Interviewer: The target is a nucleotidyltransferase domain-containing protein from the Bacteroidota/Chlorobiota group: MPYGLSENILRQLTAVFDKYIQINEVILYGSRAKGNYNEGSDIDLTIVGDQLDFSILQQVNTDIDQLNLPWLFDISDYKTINNKKLIDHINRVGITIYKEEQ

The starting minibinder is: PPLSRADRFFLGLIGQLRETGDVEAVLQAGSEEARQYRRLPEDKQAIVRRFLQKFNDLDPDEQDRRKDSYLENIRELLQEELDALD

Computed backbone of the complex, before any changes:
Amino acid sequence: MPYGLSENILRQLTAVFDKYIQINEVILYGSRAKGNYNEGSDIDLTIVGDQLDFSILQQVNTDIDQLNLPWLFDISDYKTINNKKLIDHINRVGITIYKEEQ
Amino acid sequence: PPLSRADRFFLGLIGQLRETGDVEAVLQAGSEEARQYRRLPEDKQAIVRRFLQKFNDLDPDEQDRRKDSYLENIRELLQEELDALD
């Protein structure tokens, strides 16, 4: 599977994201997006949403924790990222794994 | 319904883990489950280790509540590799 995430695992993640109207897009980046990872690598996600706030991020983290997956998820709010090198990395190699549509 | 090979593997490991609380000791032991673990590819060994570490960090009530979800994920990620050990 791409990035080491099965269709079933992606479906579980999508079910979490669908609960939050504030989530417009979720972008996978880091080693998994670059293909330079092993099965035990952490999963780096950044979430796009103008109405996203820290409270929603904490709820997403709690919901993902309840999935009991073996990986650690590092989840951030894209609009709060100030590191230009990180922004460039995400824009260059980021893979959209979830996008809210009409 | 009968327990799958993945179910027996994980249930055996967490049963041992409950006695010691020591993930490495359980995985280095002479048990059937520890021997199966050592025959897995290294990337699958890493997955098992992370599952056990996360499970070990839960208090006993949470362990009971989440056990079936862990079993489902273990089957999804490891069943084929465990079946291949035969």
């Amino acid at each position: 599977m791409p990035y080491g995430l099965s269709e079933n695992i992606l479906r579980q993640l999508t079910a979490v994201f669908d609960k939050y109207i504030q989530i417009n897009e979720v972008i996978l980046y880091g080693s998994r997006a670059k293909g330079n990872y092993n099965e035990g690598s952490d999963i780096d996600l950044t979430i796009v949403g103008d109405q996203l706030d820290f409270s929603i991020l904490q709820q997403v983290n709690t919901d993902i924790d309840q999935l009991n997956l073996p990986w650690l998820f590092d989840i951030s709010d894209y609009k709060t990222i100030n590191n230009k090198k990180l922004i460039d990395h995400i824009n260059r190699v980021g893979i959209t794994i979830y996008k809210e549509e009409q | 319904p009968p327990l799958s090979r993945a179910d027996r593997f994980f249930l055996g490991l967490i049963g041992q883990l409950r006695e010691t609380g020591d993930v490495e000791a359980v995985l280095q032991a002479g048990s059937e489950e520890a021997r199966q673990y050592r025959r897995l590819p290294e990337d699958k060994q890493a997955i098992v280790r992370r599952f056990l570490q996360k499970f070990n960090d839960l208090d006993p009530d949470e362990q009971d509540r989440r056990k079936d979800s862990y079993l489902e994920n273990i089957r999804e990620l490891l069943q084929e590799e465990l079946d291949a050990l035969d």

Designer: All structures and binding changes here are predictions, not measurements.

Interviewer: Is L3E, D43E and Y70F a gain or a loss for binding?

Designer: A large predicted gain, making this the current lead. In binder helix 4, the longer Glu43 reaches target Asn38, though it stays near the like-charged target Glu39. In helix 5, Phe70 rests against target Asn68 as tyrosine did. Glu3, in a binder loop, makes no lasting contact. No single substitution can be credited.

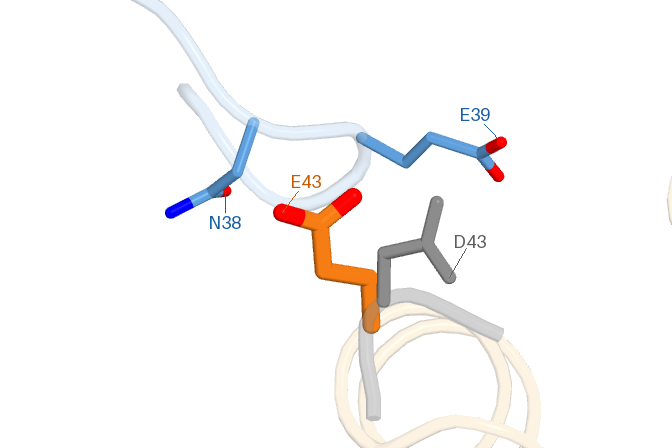
D43E, with the old side chain gray, the new one orange, and target Asn38 and Glu39 blue. In every panel, a dashed line is a polar contact in that particular model; the discussion ignores those that don't recur across predictions.

Interviewer: Does R50P with F70Y improve affinity?

Designer: No, predicted affinity drops. Binder Arg50 forms a salt bridge with target Asp42, hydrogen-bonds to the target's Gly40 backbone and lies against its Pro70. Proline only grazes Pro70 and may distort helix 4. The restored tyrosine still meets target Asn68.

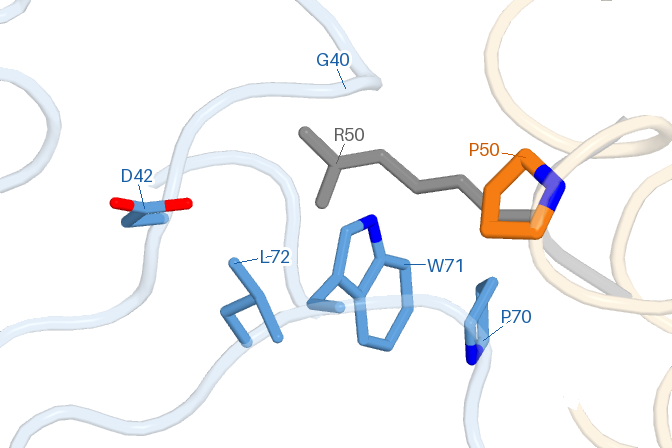
R50P beside target Gly40, Asp42 and Pro70.

Interviewer: Say we introduce I47K and E76Q. Gain, loss or no real change?

Designer: A large predicted loss, with no reliable binding arrangement. Binder Ile47 sits against target Glu39 and Pro70, so lysine may bring charge where nonpolar packing is preferred. Glutamine also replaces binder Glu76, which hydrogen-bonds to target Ser6.

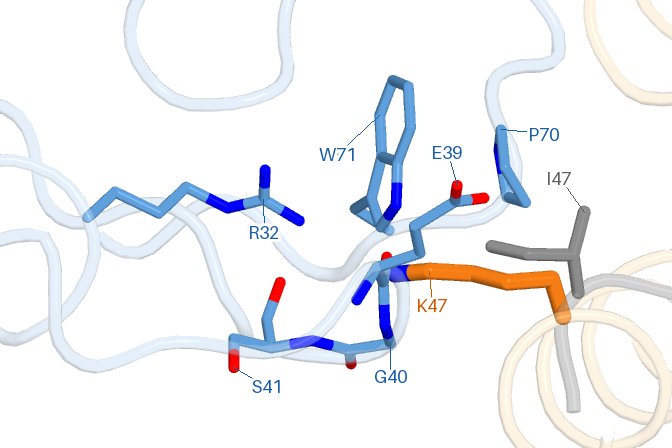
I47K overlaid on the earlier pose, near target Glu39, Pro70 and Trp71.

Interviewer: Would E43D with L77E give me a better binder?

Designer: No, a far worse one is predicted, and its placement is uncertain. Binder Leu77 nestles against target Ile9, Pro70 and Trp71, a hydrophobic patch that probably suits a carboxylate poorly. Shortening binder residue 43 may also contribute.

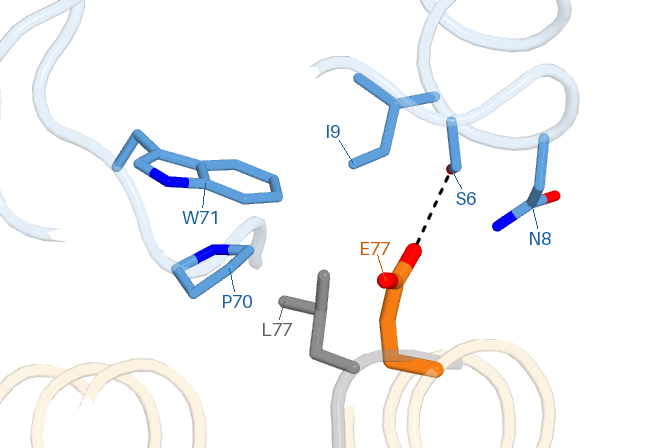
L77E with target Ile9, Pro70 and Trp71.

Interviewer: What affinity change is expected for E43L with F51W?

Designer: A large decrease, without a dependable docked structure. In the current lead, Glu43 touches target Asn38 and Phe51 meets target Pro70. Tryptophan may be too bulky there, or leucine may fit its polar surroundings badly.

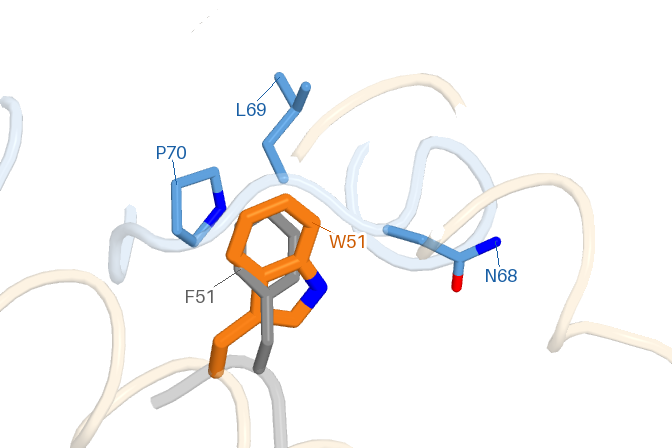
F51W near target Asn68, Leu69 and Pro70.

Interviewer: Is R50K with E81P a gain or a loss?

Designer: A predicted gain, and this variant becomes the current lead. Binder Lys50 lies against target Gly40 and Pro70, giving up arginine's backbone hydrogen bond and salt bridge, which therefore seem dispensable. Binder residue 81, in helix 5, has no stable target contact either way. The contacts don't explain the improvement.

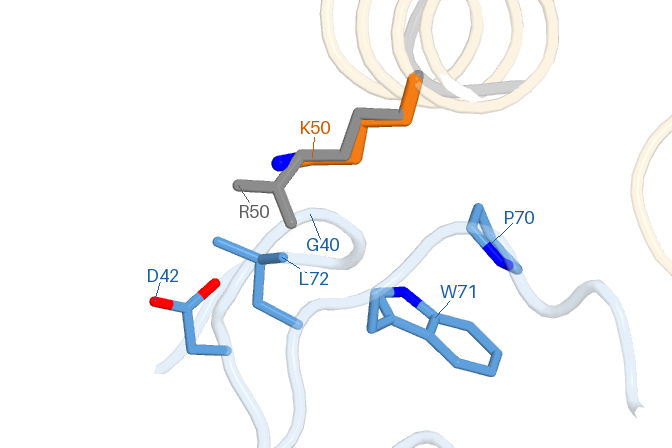
R50K beside target Gly40, Asp42 and Pro70.

Interviewer: Does affinity improve with E43N and I47W?

Designer: No, computed affinity falls. Binder Asn43 replaces a like-charge pairing with a hydrogen bond to target Glu39. Binder Trp47 keeps isoleucine's packing partners and bonds to that glutamate's backbone. However, binder Lys50 leaves target Gly40, so the added bonds may come at a cost in fit.

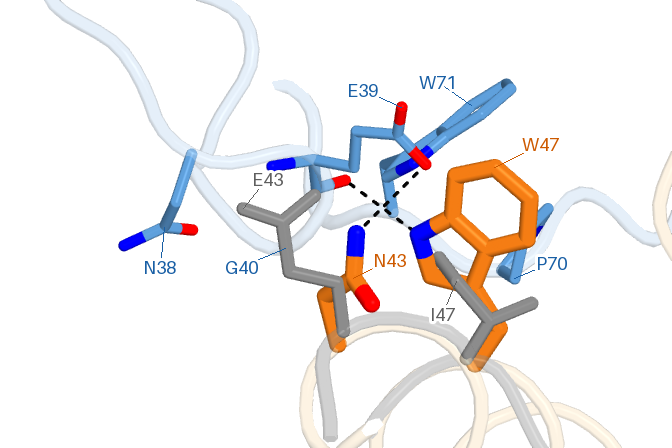
I47W and E43N with target Glu39, Pro70 and Trp71.

Interviewer: Suppose we make N73E, L77E and L78I. Gain, loss or neither?

Designer: A large modelled loss, and the binder sits differently. Its Asn73 hydrogen bonds to the backbone of target Leu67 and Asn68 vanish, as does its Leu77 packing against target Pro70 and Trp71. Glutamate's carboxylate can neither donate hydrogen bonds nor offer a nonpolar tip, which may explain this. Binder residue 78 has no regular contact in either design.

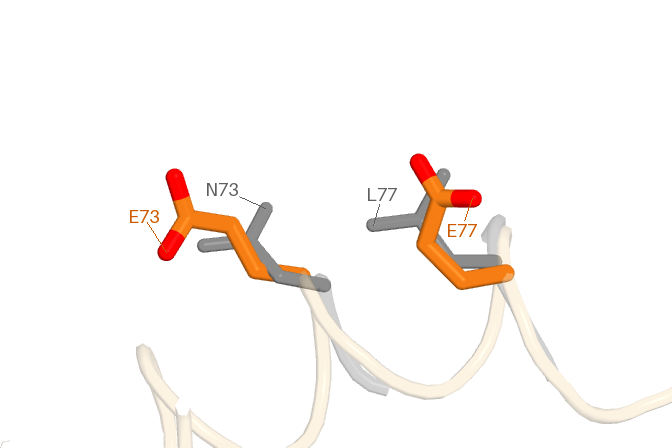
N73E and L77E, with the old binder overlaid on the new pose.

Interviewer: Would I14V, F51E and N73E make a better binder?

Designer: No, the prediction is far worse, again with altered docking. Neither glutamate holds the target, whereas binder Phe51 and Asn73 engage its Pro70 and nearby backbone. Extra negative charge may be unwelcome on this rather acidic surface. Binder residue 14, in helix 1, makes no lasting contact before or after.

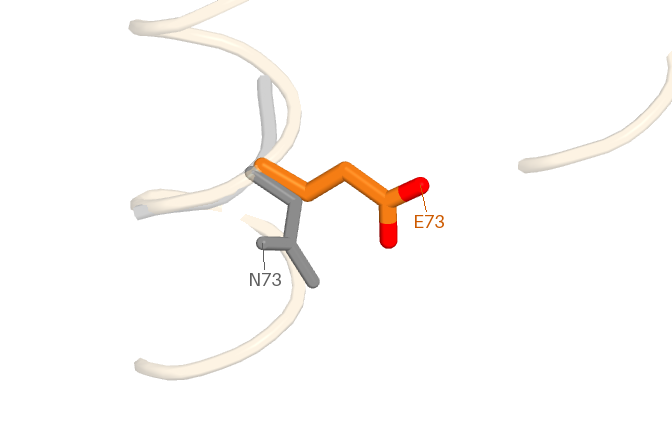
N73E, with the old binder superimposed on the new pose.

Interviewer: What is the expected affinity change for K44Y, I47M and K54L?

Designer: A large decrease. Binder Met47 keeps isoleucine's partners, but Tyr44 loses lysine's salt bridge to target Glu39. Binder Leu54 cannot make lysine's hydrogen bonds to the backbone of target Leu69 and Trp71, and binder Arg66 lets go of target Asp65. These lost polar links plausibly outweigh the new contacts along helix 5.

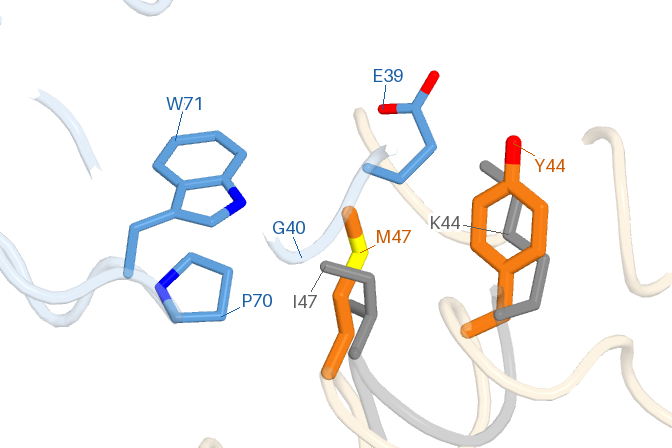
I47M and K44Y near target Glu39, Pro70 and Trp71.

Interviewer: Is the E43V, K50L and R66A variant a gain or a loss?

Designer: A large predicted loss, with no trustworthy placement. Binder Arg66 normally makes a salt bridge to target Asp65 and hydrogen-bonds to its backbone and to target Asn68; alanine's methyl group can do none of that. Two charged helix 4 residues also turn nonpolar, so the cause isn't isolated.

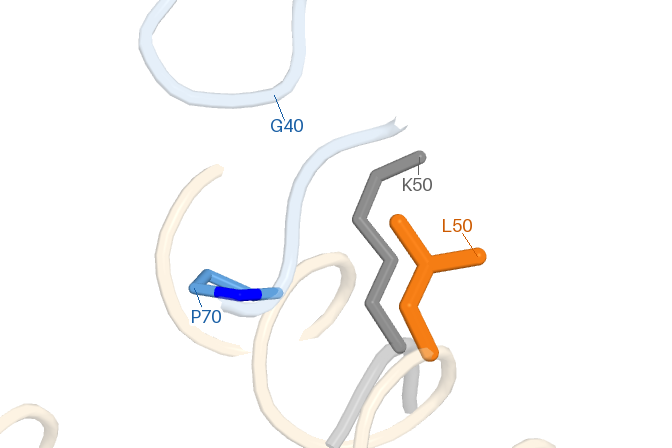
K50L overlaid on the earlier pose, beside target Gly40 and Pro70.

Interviewer: Do K54G, F70L and E76V improve affinity?

Designer: No, predicted affinity drops sharply, and the docking is unresolved. The binder gives up the amine that bonds to the target backbone, the ring against target Asn68 and the carboxylate that bonds to target Ser6. Glycine may also loosen helix 4.

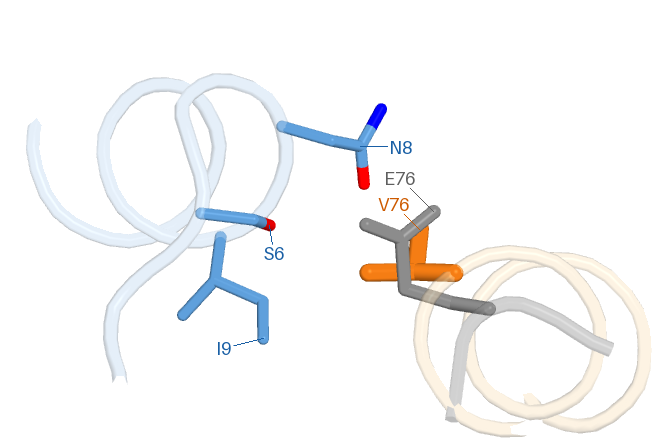
E76V with target Ser6, Asn8 and Ile9.

Interviewer: Say we combine K44Y and F51W. Gain, loss or no real change?

Designer: A large computed loss, with no settled complex. Tyrosine removes the charge paired with target Glu39, and tryptophan may crowd target Pro70. Each substitution appears in another poorly performing variant, but neither appears alone.

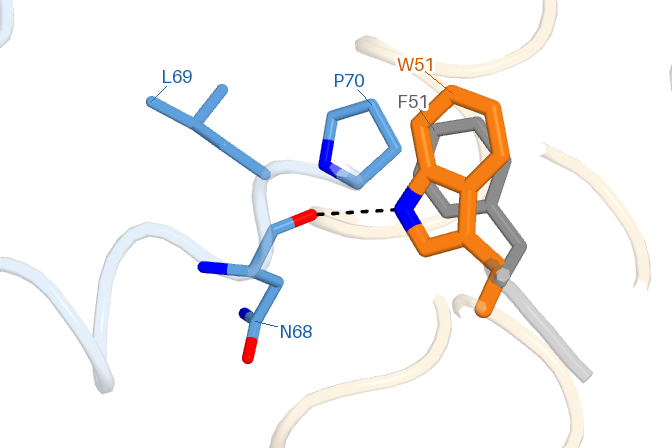
F51W beside target Asn68, Leu69 and Pro70.

Interviewer: Would ordering N73I with L77I give me a better binder?

Designer: No, it is predicted to be far worse and cannot be placed confidently. Isoleucine lacks the amide through which binder Asn73 holds the target backbone. At binder position 77 it stays hydrophobic, but its different branching may fit target Pro70 and Trp71 less well.

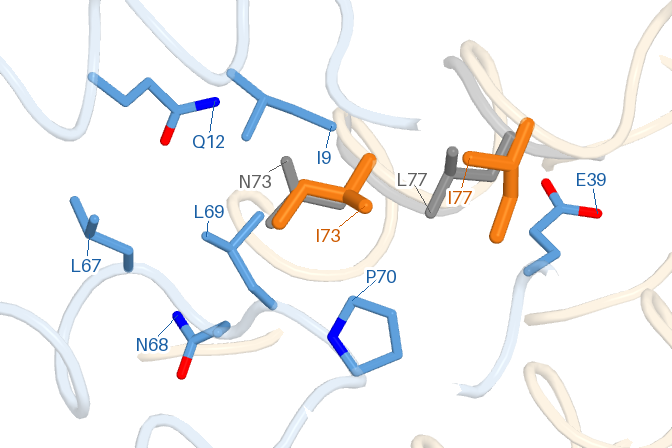
N73I and L77I overlaid on the earlier pose, near target Leu67, Asn68 and Pro70.

Interviewer: How is affinity expected to change with F51E and E72D?

Designer: A large decrease, with the binder repositioned. Its Glu51 loses phenylalanine's contact with target Pro70, while its residue 72 has no consistent partner in either design. Losing the aromatic ring against proline is the likelier explanation.

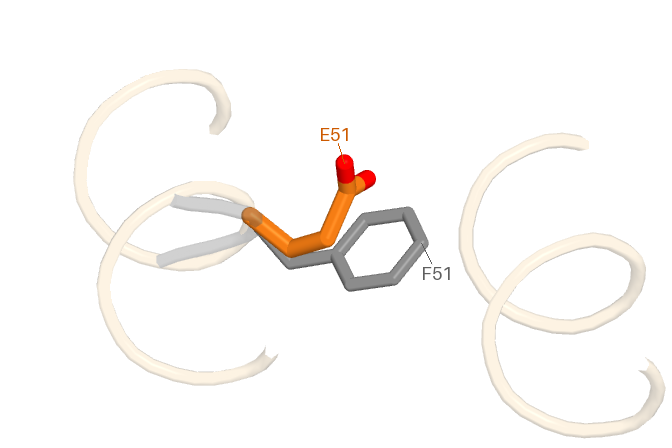
F51E, with the old binder overlaid on the new pose.

Interviewer: Is R66N with N73M a gain or a loss?

Designer: A large predicted loss, leaving the binding mode unclear. Binder Asn66 lacks arginine's charge and reach toward target Asp65, and Met73 cannot reproduce the hydrogen bonds to the backbone of target Leu67 and Asn68. Either could unseat helix 5.

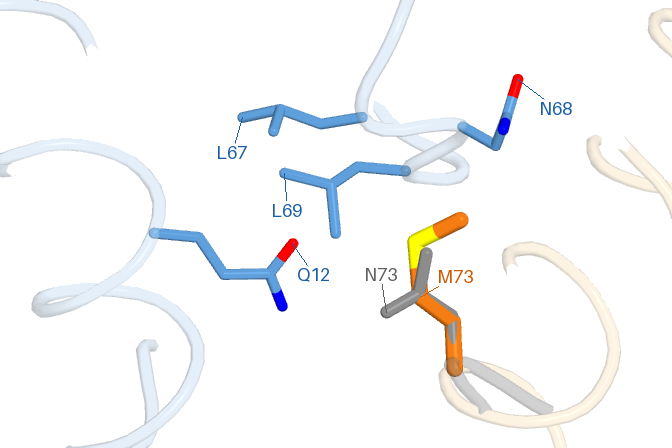
N73M overlaid on the earlier pose, with target Gln12, Leu67 and Asn68.

Interviewer: Does Q36E with A46E improve affinity?

Designer: Yes, predicted affinity improves, and both are kept. Binder Glu46, in helix 4, brushes target Asn38 and Gly40, where alanine had no lasting contact, and binder Arg66 now also meets target Gln66. Residue 36, in binder helix 3, still has no stable partner. Such small contact changes don't clearly explain the gain.

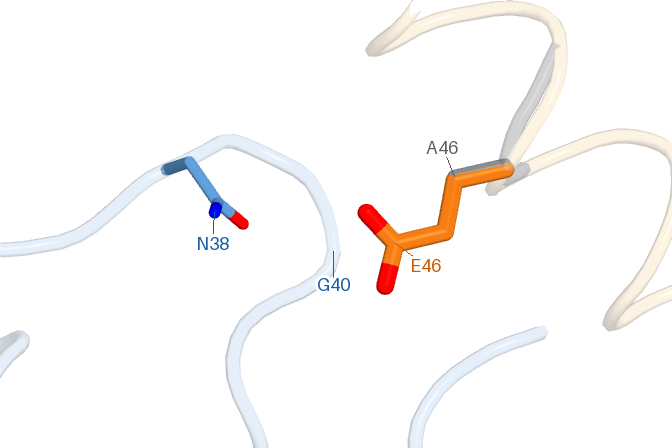
A46E beside target Asn38 and Gly40.

Interviewer: Which design is best overall?

Designer: That one, carrying L3E, Q36E, D43E, A46E, R50K, Y70F and E81P. It is predicted to bind far better than the start, with a confidently modelled interface. Its sequence is: PPESRADRFFLGLIGQLRETGDVEAVLQAGSEEAREYRRLPEEKQEIVRKFLQKFNDLDPDEQDRRKDSFLENIRELLQEPLDALD

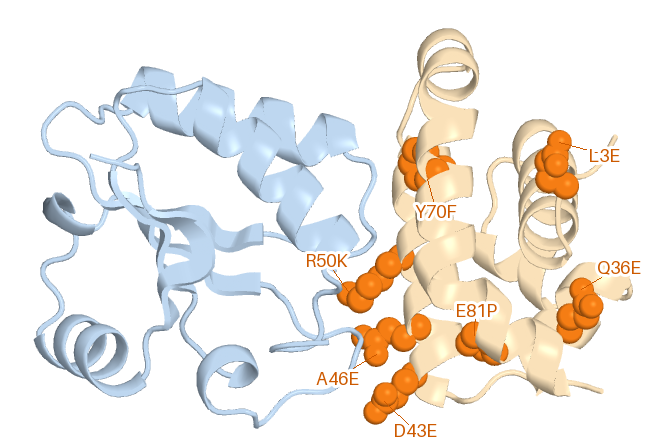
The final complex, with the target pale blue, the binder pale orange and side chains that differ from the start as orange spheres.

Interviewer: What does this target want from a binder?

Designer: The predictions favor two helices gripping the target loop from Asn68 to Trp71. Binder Ile47, Phe51 and Leu77 surround target Pro70 with nonpolar side chains, with Lys50 alongside, while the binder's Phe70 ring covers target Asn68. Hydrogen-bonding side chains at binder Lys54, Ser69 and Asn73 hold the target backbone, and Glu76 reaches target Ser6. Positive charges at binder Lys44 and Arg66 pair with target Glu39 and Asp65, respectively.

Because the substitutions come in groups, individual preferences remain inferences. The predictions favor keeping that core and varying its edges, while avoiding charge or extra bulk in the nonpolar cluster, proline at binder position 50, and removal of the polar anchors at binder positions 44, 54, 66 and 73.